# Editing a nanobody against an XRE family regulator

The target is an XRE family transcriptional regulator from Thermoanaerobacter, possibly a single domain of it.

Target sequence: MDGFYSDLEAFGEELKNIRKSLGLSQSDVTEQVFISRDTLRKFENGKVIPKQETLDLLSHLYECKSIASSSHSQTRGTVPFI

Starting nanobody, numbered sequentially: QVQLVESGGGLVQPGRSLRLSCAASGYSFRIIYMAWYRQAPGKQRELVASILSSGSTNYADSVKGRFTISRDNGKNTVYLQMNSLKPEDTAVYYCNVEFSDYWGQGTQVTVSS

Folding the sequences together gives this model.
Amino acid sequence: MDGFYSDLEAFGEELKNIRKSLGLSQSDVTEQVFISRDTLRKFENGKVIPKQETLDLLSHLYECKSIASSSHSQTRGTVPFI
Amino acid sequence: QVQLVESGGGLVQPGRSLRLSCAASGYSFRIIYMAWYRQAPGKQRELVASILSSGSTNYADSVKGRFTISRDNGKNTVYLQMNSLKPEDTAVYYCNVEFSDYWGQGTQVTVSS
């Protein structure tokens, strides 16, 4: 468990970086996903582990925004797994 | 249905190498966090190594310099290259994704003379 909390912080930072790379504010996300801004902030700060259902919704949103962006945005590693 | 399938374990002599693989299926979207854990008899499951979708990695002190985690960005597959194996590395190795409470069967690694 020694590295668990540092991993959780890094995971939250990765979520934040993905959102920012798409030019989305926290409010842009919470308008589409049923969570509060405070909840999203806690995810991005590594304070709360999102349930898989919530992660799926976030990932779906970020994938849709990545596809709708220019082709350059699609090459940043936010591609569908299928 | 989400599935995690670990493979690549075996019985090896100290100083030898093994490469573990874990295939995650049933995920429709990119997995952001992938990790290897291990559990020896009578001990708690412990984090061994982790990797983010960005490629950033982290390692337990006991395996630094000997183990390398990697992932295939085009697949939901994570690997653990284990070099210079020691008897204390003997355990069942599990992968985990997204900090979930789901665990597969694991793959047994036994390091013994």

All structures and binding changes here are computed predictions, not measurements.

## Arginine 30 to threonine

Does arginine 30 to threonine make the binder stick better? No, predicted binding stays roughly where it was. This CDR1 position trades packing on the target's Phe81 for hydrogen bonds to its Glu63, apparently an even exchange. The starting design remains the running best.

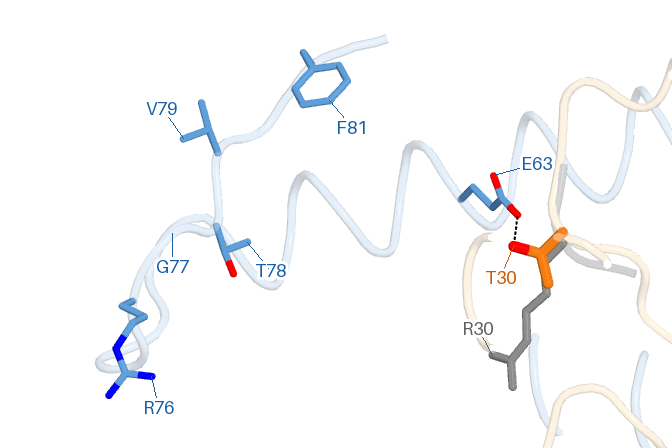
Arginine 30 to threonine near target Glu63 and Phe81, with the old side chain gray, the new orange and target residues blue. Here and below, any dashes link polar atoms that lie close in one sampled model; the discussion ignores those that don't recur across predictions.

## Phenylalanine 29 to tyrosine, serine 54 to aspartate

Is the binder improved by phenylalanine 29 to tyrosine with serine 54 to aspartate? It appears not; the prediction hardly changes. In CDR1, Phe29 packs on the target's Asp56, Ser59, His60 and Glu63, while tyrosine keeps only Ser59. In CDR2, Asp54 retains a backbone hydrogen bond to the target's Glu14 but brings like charges together. Neither edit is kept.

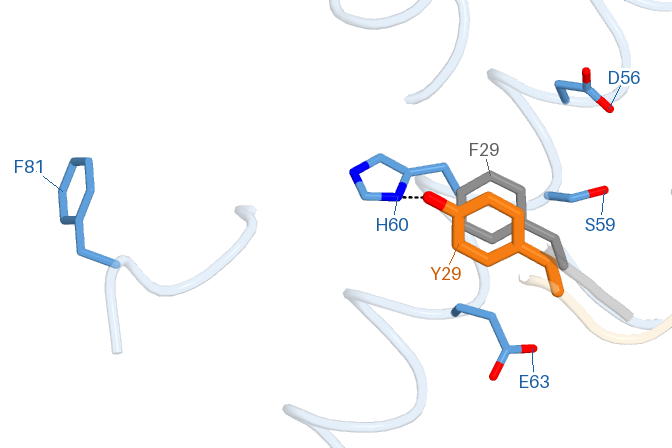
Phenylalanine 29 to tyrosine near target Asp56, Ser59, His60 and Glu63.

## Tyrosine 33 to histidine

Would you keep the tyrosine 33 to histidine variant? Drop it; predicted binding suffers badly. Tyr33 in CDR1 hydrogen-bonds to the target's Asp7 and packs on Asp7 and Phe11. With histidine, no reliable arrangement emerges, perhaps because the shorter side chain cannot do both jobs.

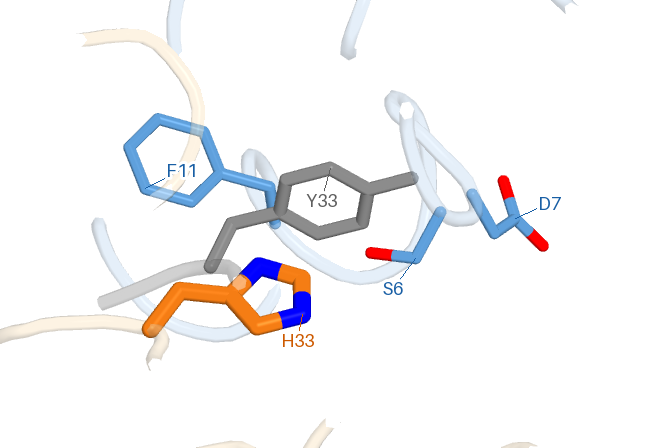
Tyrosine 33 to histidine near target Asp7 and Phe11.

## Phenylalanine 29 to tyrosine, isoleucine 32 to lysine

Does phenylalanine 29 to tyrosine with isoleucine 32 to lysine give the target a stronger partner? No, a weaker one is predicted. Ile32 in CDR1 rests on the target's Phe11, Glu14, Leu15 and Ile18. The variant docks differently, with Lys32 against the target's His60 and Tyr29 lacking steady contact. A charge probably suits that largely hydrophobic patch poorly, though the edits are not separated.

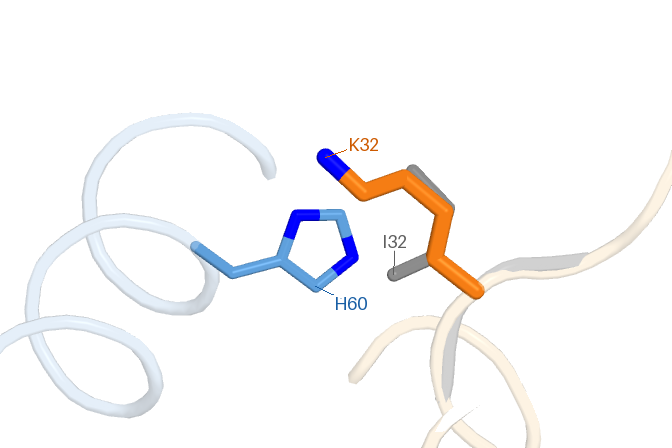
Isoleucine 32 to lysine near target His60, with the old binder laid onto the new pose.

## Leucine 52 to phenylalanine

Does leucine 52 to phenylalanine tighten the binder's hold? No, it makes predicted binding worse. Leu52 in CDR2 packs on the target's Ala10 and Glu14; the ring meets Ala10 and Phe11 instead. Binder Ser53 and Ser54 lose their hydrogen bonds to Glu14, suggesting that the bulk displaces the loop.

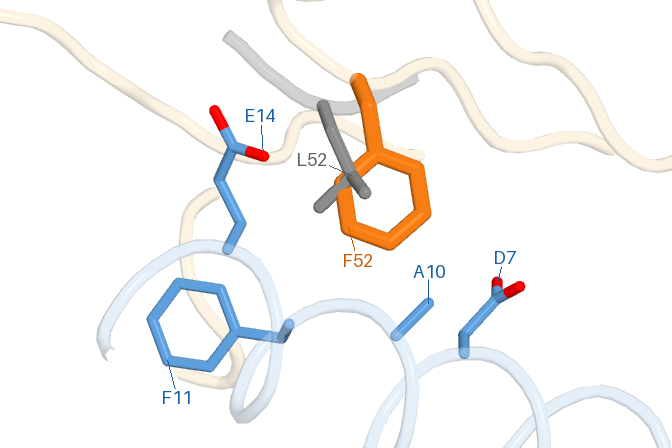
Leucine 52 to phenylalanine near target Ala10, Phe11 and Glu14.

## Glutamate 98 to tryptophan

Is the binder improved by glutamate 98 to tryptophan? It appears not; predicted binding worsens sharply. Glu98 in CDR3 lies against the target's Leu55. Tryptophan leaves the docking uncertain, possibly because its large ring does not fit.

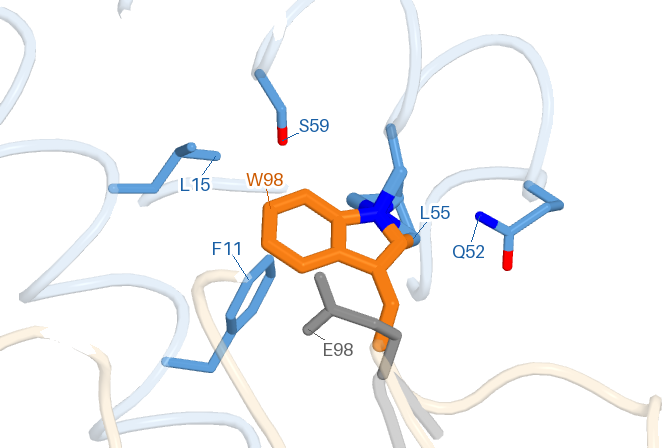
Glutamate 98 to tryptophan near target Phe11, Gln52 and Leu55.

## Glutamate 98 to asparagine

Would you keep the glutamate 98 to asparagine variant? Drop it; predicted binding suffers. The shorter side chain packs on the target's Phe11 instead of Leu55, and binder Phe29 loses touch with the target's His60 and Glu63. Merely being small and polar seems insufficient here.

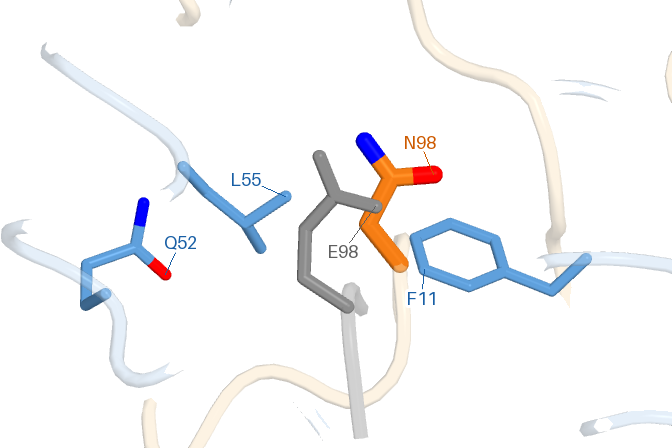
Glutamate 98 to asparagine near target Phe11 and Leu55.

## Tyrosine 27 to aspartate, phenylalanine 99 to serine

Does tyrosine 27 to aspartate with phenylalanine 99 to serine make a stronger partner? No, a far weaker one is predicted, with no dependable placement. Tyr27 in CDR1 only grazes the target's Gln52, whereas Phe99 in CDR3 nestles among its Phe4, Asp7, Leu8, Phe11 and Ile49. Emptying that pocket is the likelier cause, though both changed together.

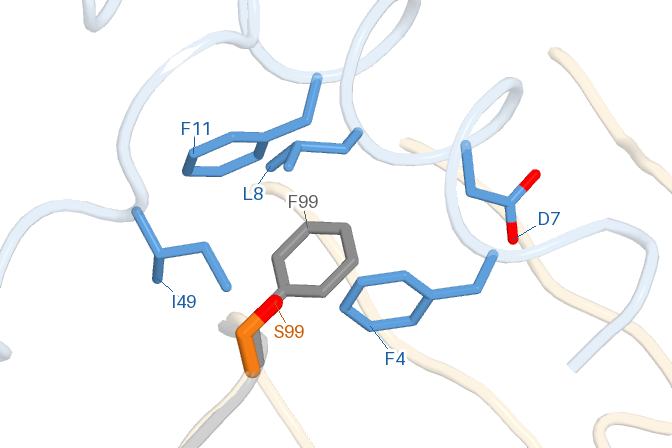
Phenylalanine 99 to serine near target Phe4, Leu8, Phe11 and Ile49, with the variant laid onto the earlier pose.

## Tyrosine 33 to alanine, glutamate 98 to methionine

Does tyrosine 33 to alanine with glutamate 98 to methionine help the binder stick? No, predicted binding is much worse, and the docking is unresolved. Alanine cannot supply tyrosine's hydrogen bond to the target's Asp7, while methionine removes a charge beside its Leu55. Either could contribute.

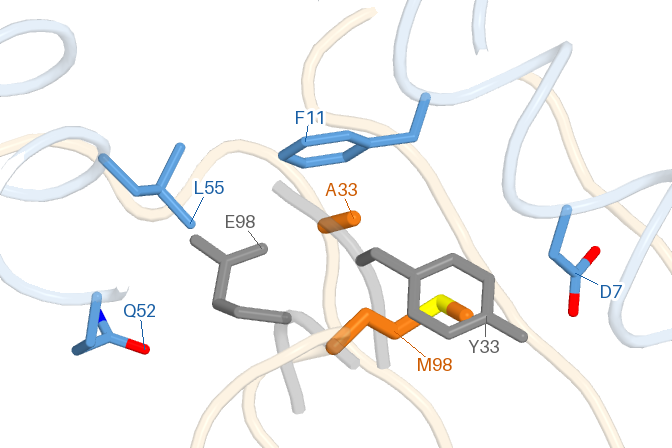
Tyrosine 33 to alanine and glutamate 98 to methionine near target Asp7, Phe11 and Leu55.

## Asparagine 58 to leucine

Is the binder improved by asparagine 58 to leucine? It appears not; predicted binding falls steeply. Asn58 in CDR2 hydrogen-bonds to the target's Ser6 and Asp7, which leucine's side chain cannot do. The binder relocates, putting Leu58 on the target's Phe34, so those bonds probably help position it.

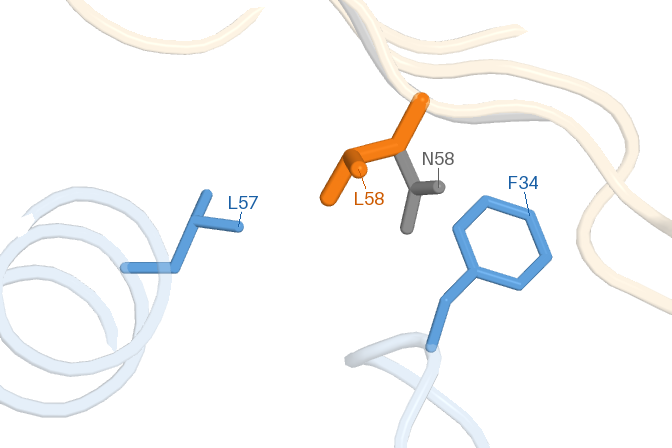
Asparagine 58 to leucine near target Phe34, with the old binder laid onto the new pose.

## Phenylalanine 29 to arginine

Would you keep the phenylalanine 29 to arginine variant? Keep it; predicted binding improves. Where the ring lay against a polar, acidic surface, arginine forms a salt bridge with the target's Asp56 and still packs on its Ser59. Matching the charge seems to outweigh the lost packing, including binder Ile32 on target Leu15. This becomes the running best.

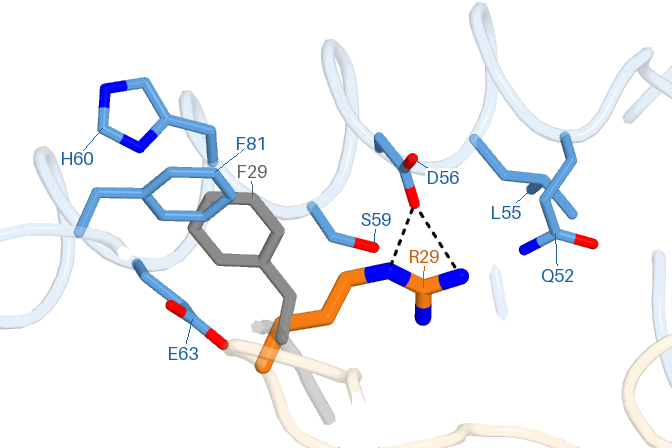
Phenylalanine 29 to arginine near target Asp56, Ser59, His60 and Glu63.

## Serine 53 to asparagine, phenylalanine 99 to leucine

Does serine 53 to asparagine with phenylalanine 99 to leucine make a stronger partner than the new running best? No, a weaker one is predicted. Ser53 hydrogen-bonds to the target's Glu14, which asparagine only brushes. Leu99 touches the same pocket residues as phenylalanine but may fill the space less well. Either edit could be responsible.

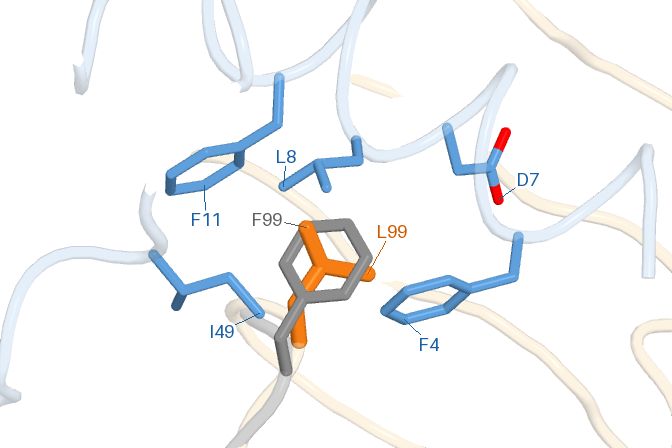
Phenylalanine 99 to leucine near target Phe4, Leu8, Phe11 and Ile49.

## Glutamate 98 to tryptophan, phenylalanine 99 to glutamine

Does glutamate 98 to tryptophan with phenylalanine 99 to glutamine strengthen the grip? No, predicted binding is far worse, with no settled arrangement. Glu98 now packs on the target's Phe11 and Leu55. Tryptophan was already damaging alone, and polar glutamine probably suits the hydrophobic pocket poorly.

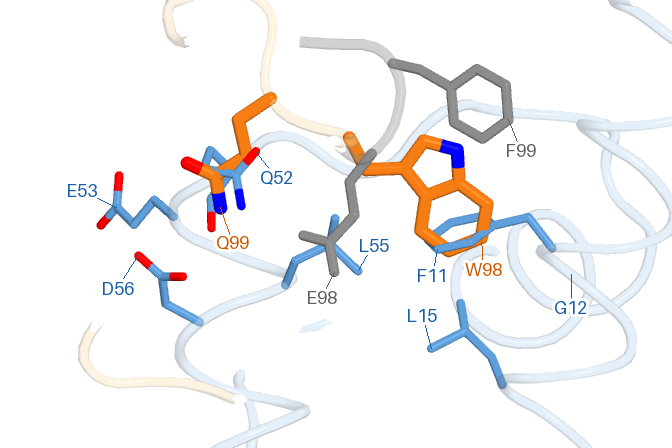
Glutamate 98 to tryptophan and phenylalanine 99 to glutamine near target Phe11 and Leu55, with the variant laid onto the earlier pose.

## Phenylalanine 99 to leucine

Is the binder improved by phenylalanine 99 to leucine alone? It appears not; predicted binding worsens. Leucine keeps the same target neighbours, so the contacts do not explain the loss. An aromatic ring may simply fit better between the target's Phe4 and Phe11.

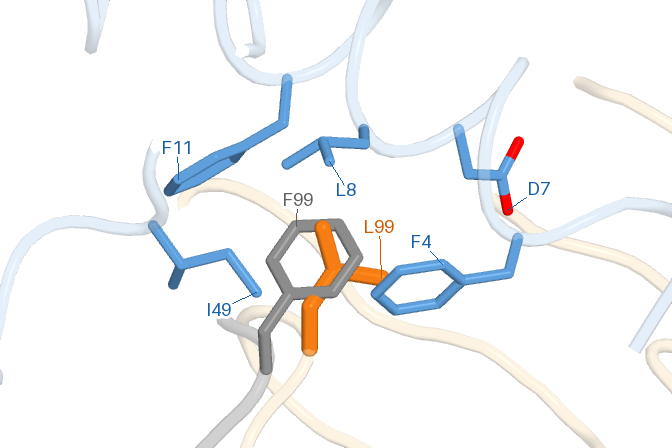
Phenylalanine 99 to leucine near target Phe4, Asp7, Leu8, Phe11 and Ile49.

## Glutamate 98 to asparagine, with Arg29 present

Would you keep glutamate 98 to asparagine in this background? Drop it; predicted binding suffers greatly. Asn98 still packs on the target's Phe11 and Leu55, but binder Arg29 switches its salt bridge from target Asp56 to Glu63. Both asparagine variants disturb position 29, hinting that glutamate helps seat CDR1.

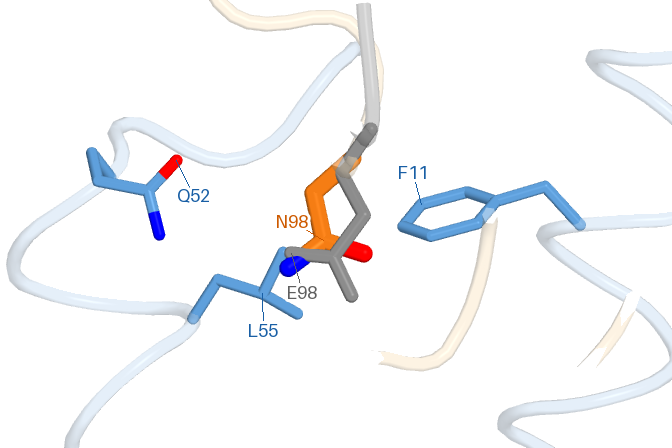
Glutamate 98 to asparagine near target Phe11, Gln52 and Leu55.

## Phenylalanine 99 to proline

Does phenylalanine 99 to proline give the target a stronger partner? No, a much weaker one is predicted, without a trustworthy docking. Proline probably leaves the pocket underfilled and may also distort CDR3.

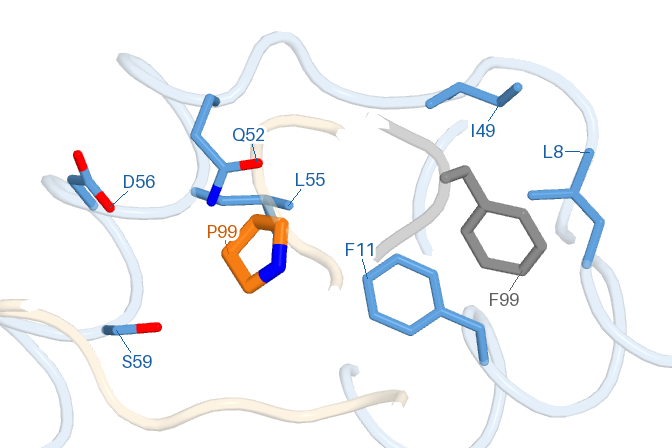
Phenylalanine 99 to proline near target Leu8, Phe11 and Ile49, with the variant laid onto the earlier pose.

## Arginine 30 to histidine, serine 54 to threonine

Does arginine 30 to histidine with serine 54 to threonine make the binder stick better? Yes, it improves predicted binding. Arg30 only skims the target's Glu63, and histidine likewise skims its Ser59. Thr54 gives up serine's hydrogen bonds to the target's Glu14, and binder Leu52 and Ser53 also lose contacts.

The gain may lie elsewhere: binder Arg29 and the Glu98 backbone now hydrogen-bond to the target's Gln52. Neither edit can be credited alone, and both enter the running best.

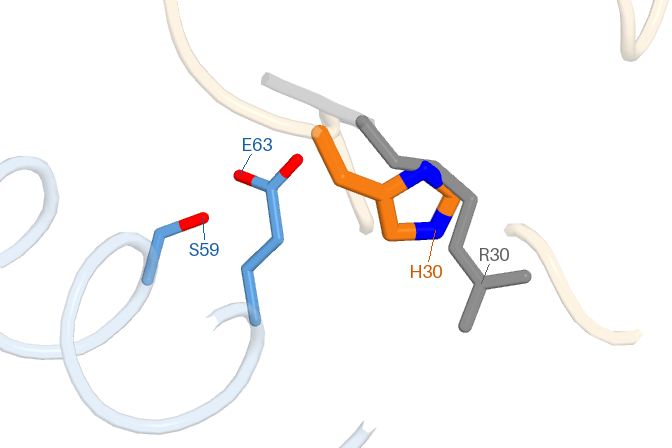
Arginine 30 to histidine near target Ser59 and Glu63.

## Tyrosine 33 to phenylalanine

Is the binder improved by tyrosine 33 to phenylalanine? It appears not; predicted binding worsens sharply. The ring still packs on the target's Asp7 and Phe11, but the hydrogen bond to Asp7 disappears. Only a hydroxyl is removed, which strongly suggests that this bond matters.

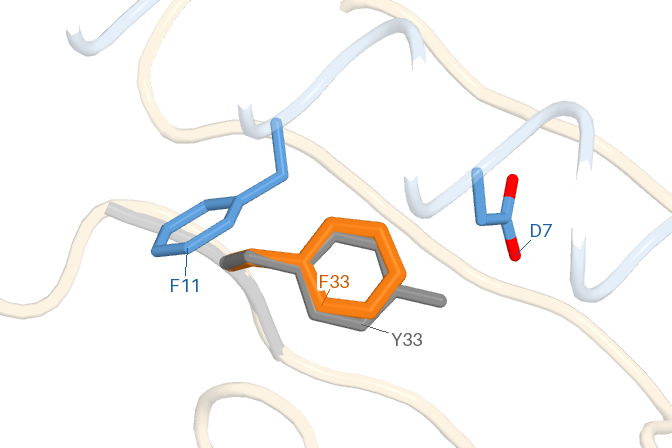
Tyrosine 33 to phenylalanine near target Asp7 and Phe11.

## What this target wants

The best design carries phenylalanine 29 to arginine, arginine 30 to histidine and serine 54 to threonine. Its interface is confidently modelled, and its predicted binding is far better than the starting design's.

Final sequence: QVQLVESGGGLVQPGRSLRLSCAASGYSRHIIYMAWYRQAPGKQRELVASILSTGSTNYADSVKGRFTISRDNGKNTVYLQMNSLKPEDTAVYYCNVEFSDYWGQGTQVTVSS

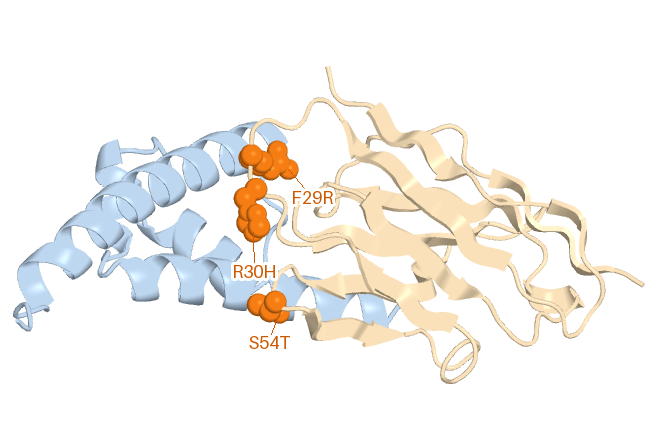
The final complex, with the target pale blue, the binder pale orange and the changed side chains as orange spheres.

The predictions favor a hydrophobic core around the target's Phe11, with the binder's aromatic Phe99 in the adjoining pocket and Ile32 against target Leu15 and Ile18. They favor hydrogen-bond donors around the target's Asp7, supplied by binder Tyr33, Ser50 and Asn58. They also favor binder Arg29 reaching the target's Asp56 and Gln52, with Glu98 retained against its Leu55.

Binder positions 30 and 54 look more tolerant, and hydrogen bonds to the target's Glu14 appear dispensable. The predictions argue against removing the hydroxyl at binder position 33, shrinking 99, making 58 hydrophobic, adding bulk at 52, replacing Glu98 and, less certainly, putting a charge at 32.